# Mutating a nanobody against the endoribonuclease YoeB

A loop glutamate, its charge set between a greasy methionine and leucine, marks the site studied here on the endoribonuclease YoeB from Ligilactobacillus. The binder was a 122-residue nanobody, numbered sequentially along its chain, as was the target.

Target: MKLNVTFTTNAWNQMTEVIRTDKRMAKQVIKLIDDTVRNPFSGLGKPEPLKMELQGFWSKRVDKKNRMVYRVTSEAIEIIAIKGHYE

Starting nanobody: QVQLVESGGGLVQAGASLRLSCAASGSIYSYPFYAMGWYRQAPGKQRELVAAIVSPVNVLNYADSVKGRFTISRDRAKNMVYLQMNSLKPEDTAVYYCNFFRIDDGEEKESWGQGTQVTVSS

A model of the two together, with the target as the first chain:
Amino acid sequence: MKLNVTFTTNAWNQMTEVIRTDKRMAKQVIKLIDDTVRNPFSGLGKPEPLKMELQGFWSKRVDKKNRMVYRVTSEAIEIIAIKGHYE
Amino acid sequence: QVQLVESGGGLVQAGASLRLSCAASGSIYSYPFYAMGWYRQAPGKQRELVAAIVSPVNVLNYADSVKGRFTISRDRAKNMVYLQMNSLKPEDTAVYYCNFFRIDDGEEKESWGQGTQVTVSS
């Protein structure tokens, strides 16, 4: 069963920046998203639920400095952020 | 470095209202995902979540014990977060802390204010 993938505007802007500037990171993010559609709460990237005030949000590690933050609804994986900072 | 300063606490009678304010300084807009909110701690008890607002999706999380009575809001232009507390009960007596959660270089990090005392008498 496949969930749709949606991006917040901020996450989409990060993704387009990464596609332009860091092909290796772009490939890793795509790999994580593909895996997350199949395994929303397990699988690649050391999935972890975020703490108390962030109930319902999860992260998977893109690399040492960046986590993909997302949440899961009945219909979609919503990607909220893929980098730790704006540049 | 983010600094948080709470204000608005005090002593009130049960049923009254208070509005807490949290002023944030520093680079909160450097983080594409973060949460700001309020925790409270009564003497001898663990600090507990009261309310939080999650950016950029504007999700609001409330503890069950305050739902319907407390409202969290923010003013992005003034870098302020507010907690409107209505229908206060003696059980709401605690030190209230402003909190800033973010993911920084792959690590979950929090900053805390010094706290503001709220005391509700019967």
């Amino acid at each position: 069963m496949k969930l749709n993938v949606t991006f917040t505007t901020n996450a989409w802007n990060q993704m387009t920046e990464v596609i332009r500037t860091d092909k290796r990171m772009a490939k890793q993010v795509i790999k994580l998203i593909d895996d997350t559609v199949r395994n929303p709460f397990s699988g690649l990237g050391k999935p972890e639920p975020l703490k108390m005030e962030l109930q319902g949000f999860w992260s998977k590690r893109v690399d040492k400095k960046n986590r993909m933050v997302y949440r899961v609804t009945s219909e979609a994986i919503e990607i909220i952020a893929i980098k730790g900072h704006y540049e | 470095q983010v600094q948080l300063v709470e204000s608005g606490g005090g002593l009130v009678q049960a049923g009254a209202s208070l509005r807490l304010s949290c002023a944030a300084s520093g680079s909160i807009y450097s983080y594409p995902f973060y949460a700001m909110g309020w925790y409270r701690q009564a003497p001898g008890k663990q600090r507990e979540l009261v309310a939080a607002i999650v950016s950029p999706v504007n999700v609001l999380n409330y503890a069950d014990s305050v739902k319907g009575r407390f409202t969290i809001s923010r003013d992005r232009a003034k870098n302020m977060v507010y907690l409107q507390m209505n229908s206060l009960k003696p059980e709401d007596t605690a030190v209230y802390y402003c909190n800033f959660f973010r993911i920084d270089d792959g690590e979950e990090k929090e900053s805390w204010g010094q706290g503001t005392q709220v005391t509700v008498s019967s």

Nothing was measured: every structure was modelled, and every change in binding reflects a computed assessment of the interface. Each design was made from, and compared with, the best one so far, called the parent sequence.

## 1. G106A

G106A, in CDR3, was predicted to diminish binding sharply. The glycine's backbone had hydrogen-bonded to the target's R61, K65 and R67, whereas the variant could not be placed reliably. Glycine allows tight turns and close approaches, so even a methyl group may have been too much here.

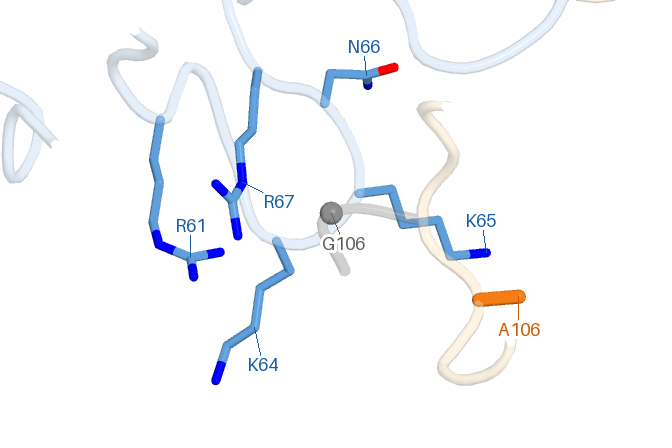
G106A overlaid on the parent's pose near target R61, K65 and R67, with the old residue gray, the new one orange and the target blue. Here and below, any dashes link polar atoms that lie close in one sampled model; only those that persist from model to model count as bonds in the text.

## 2. Y31M/E108L

With Y31M/E108L, predicted affinity was far lower, and the model found no dependable binding mode. Y31 in CDR1 had rested against the target's H85, while E108 in CDR3 had formed a salt bridge with target R67. Losing the ring, the charge or both could have been responsible.

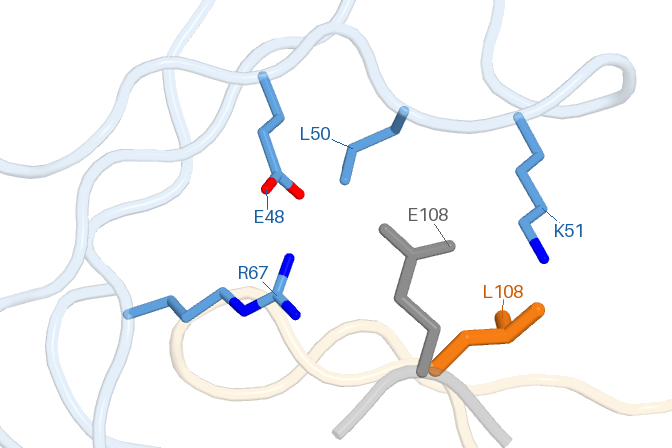
E108L overlaid on the parent's pose beside target E48, L50, K51 and R67.

## 3. P32H

P32H, in CDR1, was predicted to boost binding. Proline had nestled against the target's Q14, A81 and G84 through Y86. Histidine occupied much the same spot but added hydrogen bonds to Q14 and to the backbone of G84, H85 and Y86. Unlike proline, it can donate such bonds from both ring and backbone, which probably suited this polar stretch. This design became the parent sequence.

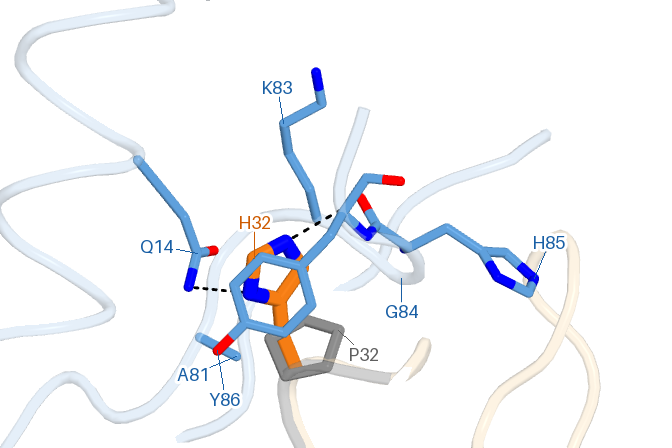
P32H among target Q14, K83, G84, H85 and Y86.

## 4. P56S

P56S left predicted affinity about the same. The CDR2 proline had leaned on the target's I80, while serine only grazed I80 and N10, suggesting that this contact contributed little. The mutation was not kept.

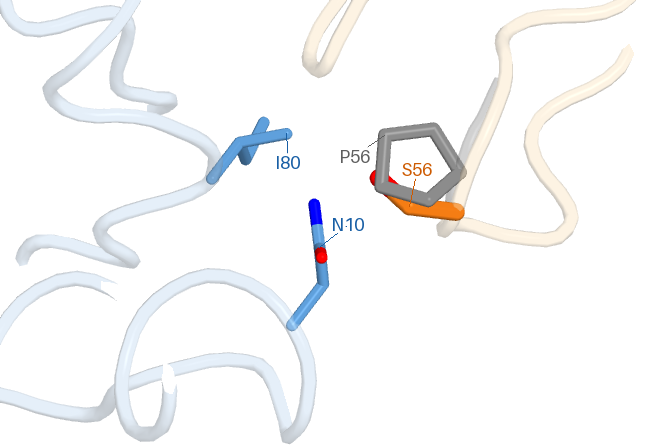
P56S beside target N10 and I80.

## 5. V54I/N99W

V54I/N99W made little difference to predicted binding. In CDR2, isoleucine reached the target's L54 as well as F57. In CDR3, tryptophan lay against target K51, which asparagine had scarcely met. Meanwhile the binder's A35 lost contact with L54, and its Y39 lost a hydrogen bond to K51. Gains and losses may have cancelled, and the parent sequence stayed.

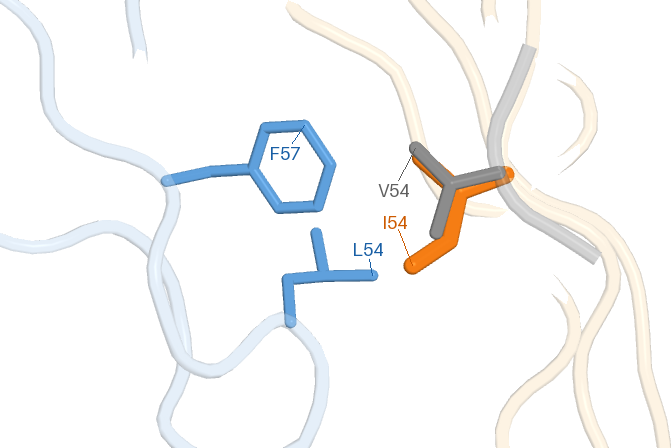
V54I next to target L54 and F57.

## 6. Y31R/D105Y

Y31R/D105Y was expected to reduce affinity greatly, and no trustworthy complex emerged. Arginine replaced the ring that had met the target's H85. In CDR3, bulky tyrosine replaced an aspartate that had only brushed target K64 and K65, though its charge may have complemented those lysines.

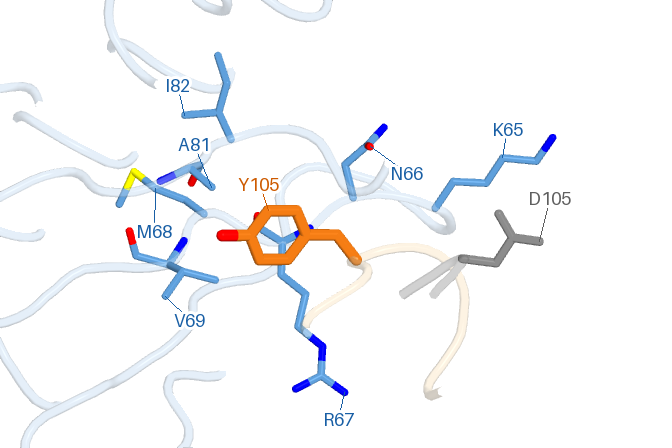
D105Y overlaid on the parent's pose near target K65, N66 and R67.

## 7. Y31G/H32G/E108L

Predicted affinity fell steeply with Y31G/H32G/E108L, whose position on the target was uncertain. The glycines removed both CDR1 rings that had met the target's H85 and probably loosened the loop, while leucine could not preserve the salt bridge to target R67. No single loss could be blamed.

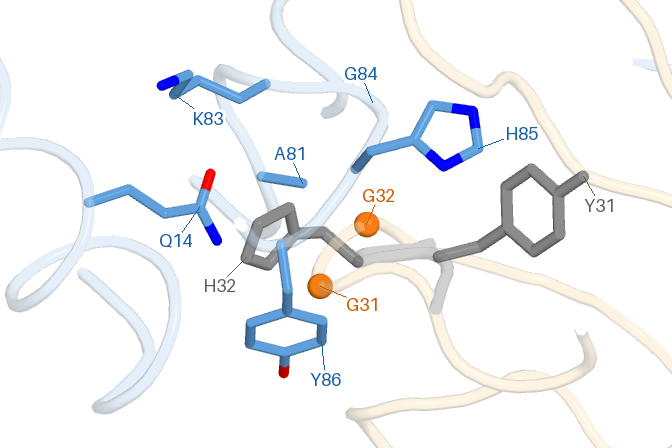
Y31G/H32G overlaid on the parent's pose near target Q14, H85 and Y86.

## 8. I103F/E110G

I103F/E110G, both in CDR3, was predicted to diminish binding. Phenylalanine kept isoleucine's contacts with the target's L50 and R67 and added S59 and V69, but glycine gave up a salt bridge to target K51. In CDR1, H32 lost its hold on target Q14, and S30 its backbone bond to target Y86. The larger ring may have nudged the nanobody out of register, or the missing charge may have mattered more.

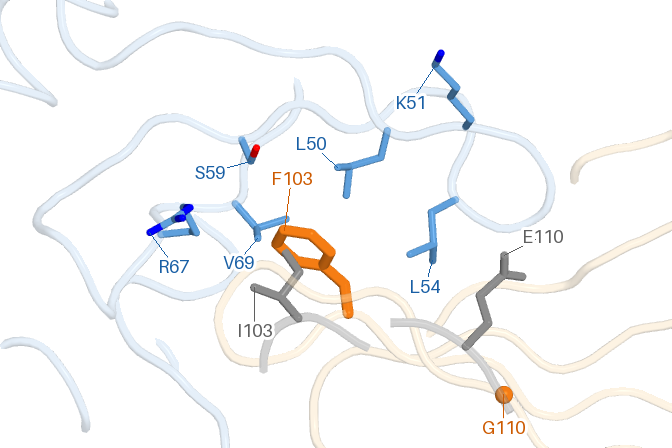
I103F/E110G near target L50, K51, S59, R67 and V69.

## 9. Y31M/F33P

For Y31M/F33P, predicted affinity was much lower, with no credible placement. Beyond the change opposite target H85, this design removed F33, a CDR1 ring seated among the target's L50, F57, V69 and I80. Proline would probably underfill that hydrophobic patch and could distort the loop.

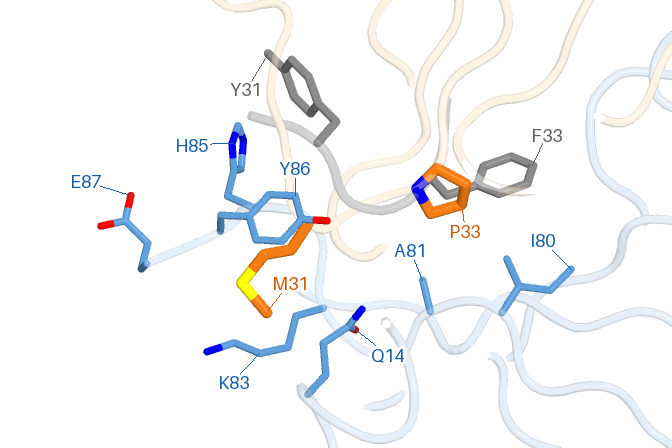
Y31M/F33P overlaid on the parent's pose near target I80, H85 and Y86.

## 10. F33W

F33W alone was expected to reduce affinity severely, and the model could not settle on a complex. Tryptophan is aromatic too, but larger. The patch formed by the target's L50, F57, V69 and I80 therefore seemed to require a particular size and shape as well as hydrophobicity.

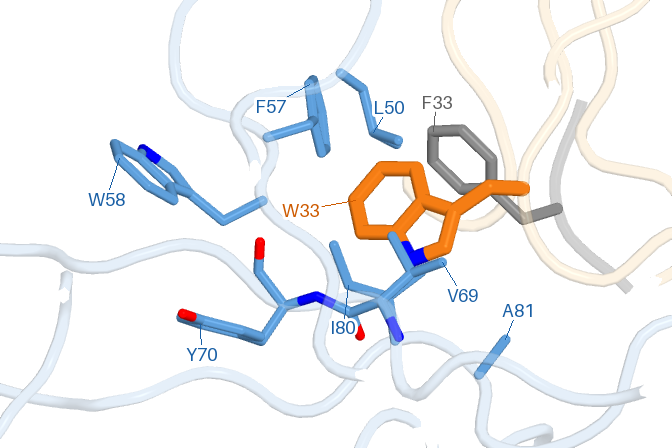
F33W overlaid on the parent's pose among target L50, F57, V69 and I80.

## 11. F101Y

Predicted binding was essentially unchanged by F101Y in CDR3. Tyrosine retained contacts with the target's K51 and L54 and also reached E53. The binder's Y39 switched its hydrogen bond from K51 to E53, and E108 lost its salt bridge to target R67. The hydroxyl was apparently tolerated without net benefit, and the mutation was not kept.

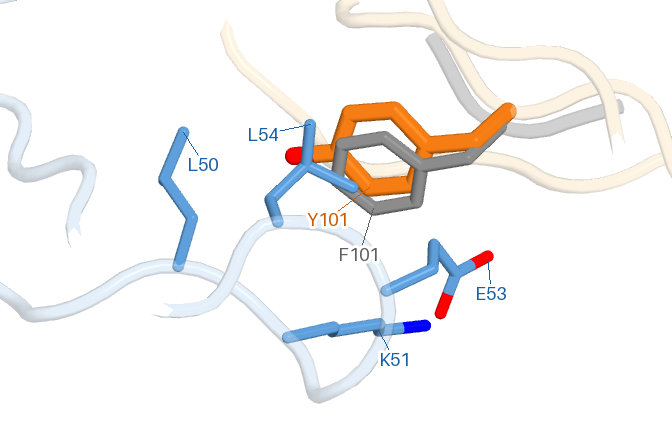
F101Y beside target K51, E53 and L54.

## 12. V57L/N99S/F101H

V57L/N99S/F101H was expected to enhance affinity. In CDR2, leucine touched the target's F57 and I80, as valine had. In CDR3, serine and histidine each gained a hydrogen bond to target E53, with histidine also preserving the old ring's contacts with K51 and L54. Compact donors around this carboxylate plausibly helped, although no mutation was tested separately. The E108 salt bridge to target R67 disappeared again, suggesting it was dispensable. All three mutations entered the parent sequence.

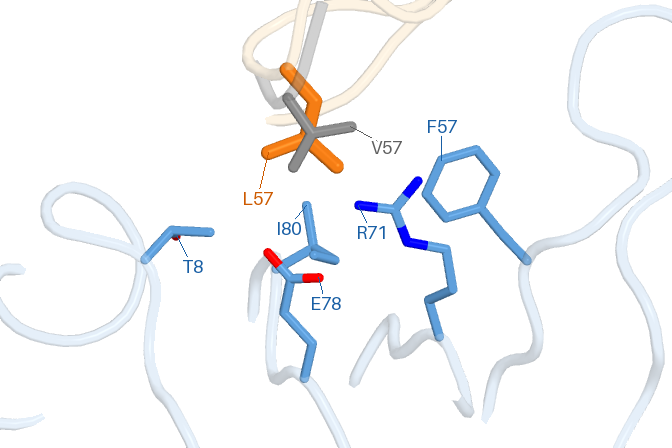
V57L near target F57 and I80.

## 13. V54T/E110Q

Predicted affinity was higher with V54T/E110Q. Threonine only skimmed the target's L54 and F57, where valine had made firmer contact. The binder's E110 had by now been sitting close to target E53, acid against acid, and glutamine turned that pairing into a hydrogen bond. Relief of repulsion is a likely explanation, though the two mutations were not separated. Both were carried into the parent sequence.

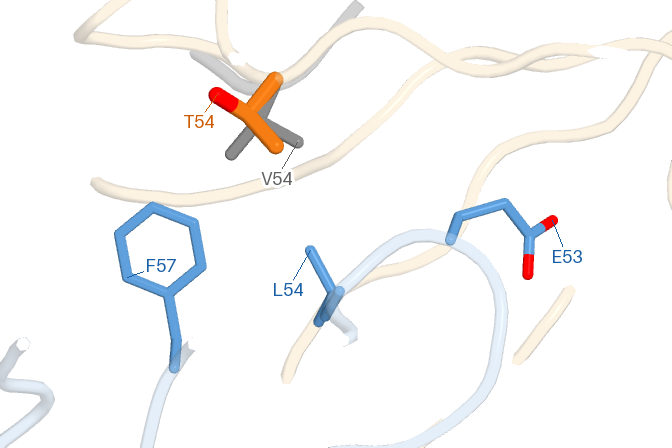
V54T beside target E53, L54 and F57.

## 14. I103Q/E108Y/Q110K

I103Q/E108Y/Q110K was predicted to diminish binding markedly. Q103 kept contact with the target's L50 but not R67. Y108 met target L54, abandoning the glutamate's contact with L50 and hydrogen bond to the K51 backbone. K110, despite its opposite charge, formed no salt bridge with target E53 and merely grazed M52. CDR1 also lost backbone bonds to target G84 and Y86, hinting that the disturbance spread beyond CDR3.

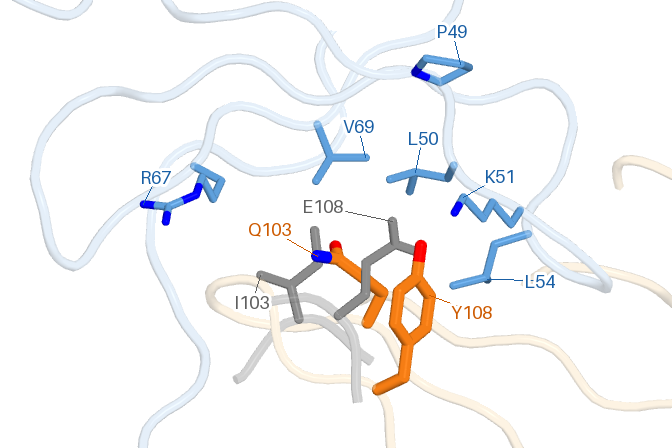
I103Q/E108Y near target L50, K51, L54 and R67.

## 15. F33S/I103N

F33S/I103N brought a large drop in predicted affinity and no reliable complex. F33 had covered the target's L54, F57, V69 and I80, and I103 had lain against L50 and R67. Small polar replacements probably left this largely greasy surface poorly covered.

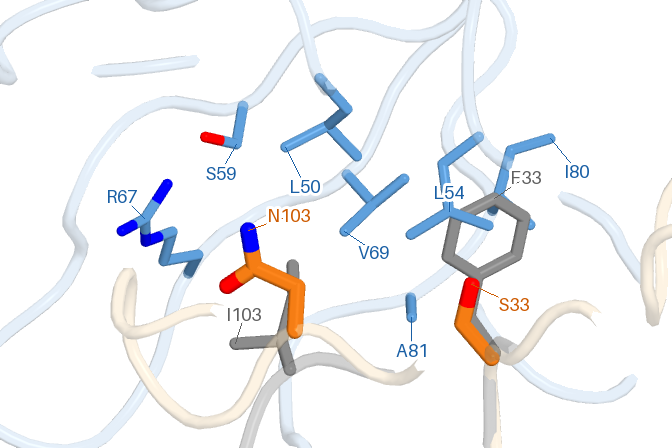
F33S/I103N overlaid on the parent's pose near target L50, R67, V69 and I80.

## 16. E107R/E108D

E107R/E108D, in CDR3, was expected to reduce affinity. Position 107 hardly touched the target either way. The shorter D108 made a salt bridge with target R67 but lost the glutamate's contacts with L50 and K51, and G106 lost its backbone bond to target R61. The new ion pair apparently did not compensate, and placing arginine near the target's own arginines may have added a cost.

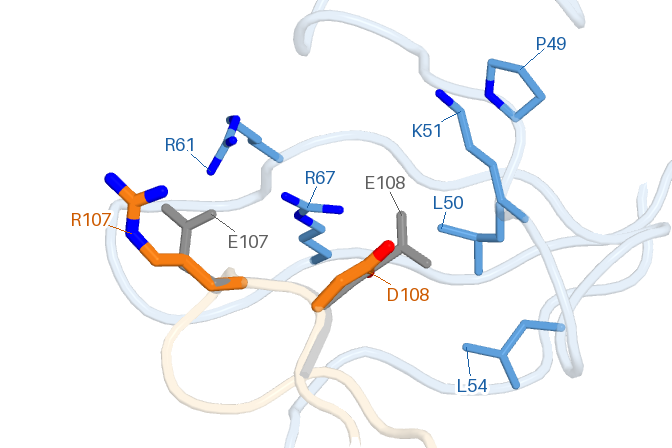
E107R/E108D near target L50, K51, R61 and R67.

## What this target wants

Design 13 was the best overall, carrying P32H/V54T/V57L/N99S/F101H/E110Q. Its modelled interface was confident, and its predicted affinity was far higher than the starting nanobody's.

Final nanobody: QVQLVESGGGLVQAGASLRLSCAASGSIYSYHFYAMGWYRQAPGKQRELVAAITSPLNVLNYADSVKGRFTISRDRAKNMVYLQMNSLKPEDTAVYYCSFHRIDDGEEKQSWGQGTQVTVSS

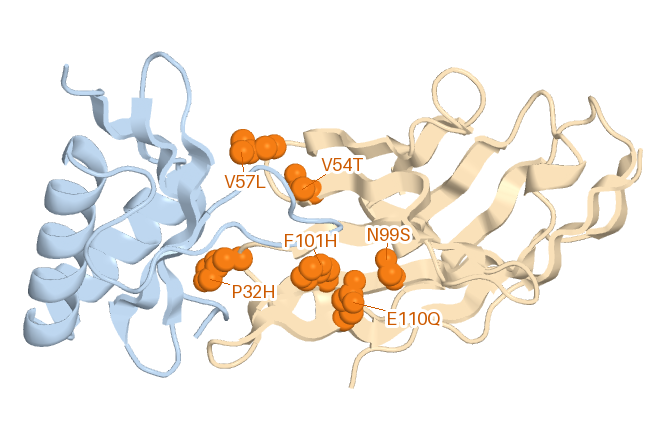
The final complex, with the target pale blue, the binder pale orange and the mutated side chains as orange spheres.

In CDR1, the predictions favored histidine at 32, hydrogen-bonding to the target's N10, Q14 and G84–H85 backbone, and phenylalanine at 33 on the hydrophobic patch around F57, V69 and I80. In CDR3, they favored glycine at 106, whose backbone met the target's R61, K65 and R67. Around target E53, they favored neutral hydrogen-bond donors: S99, H101 and Q110, alongside the framework's Y39.

The binder's Y31, I103 and E108 also looked worth keeping, against the target's H85, L50/R67 and L50/K51 respectively. Every design that changed them had lower predicted affinity, though none changed them singly. CDR2 seemed more forgiving at 54, 56 and 57.

The predictions argued against resizing F33, adding a side chain at 106, leaving an acid beside target E53, or trading a fitted side chain for extra bulk or a salt bridge alone.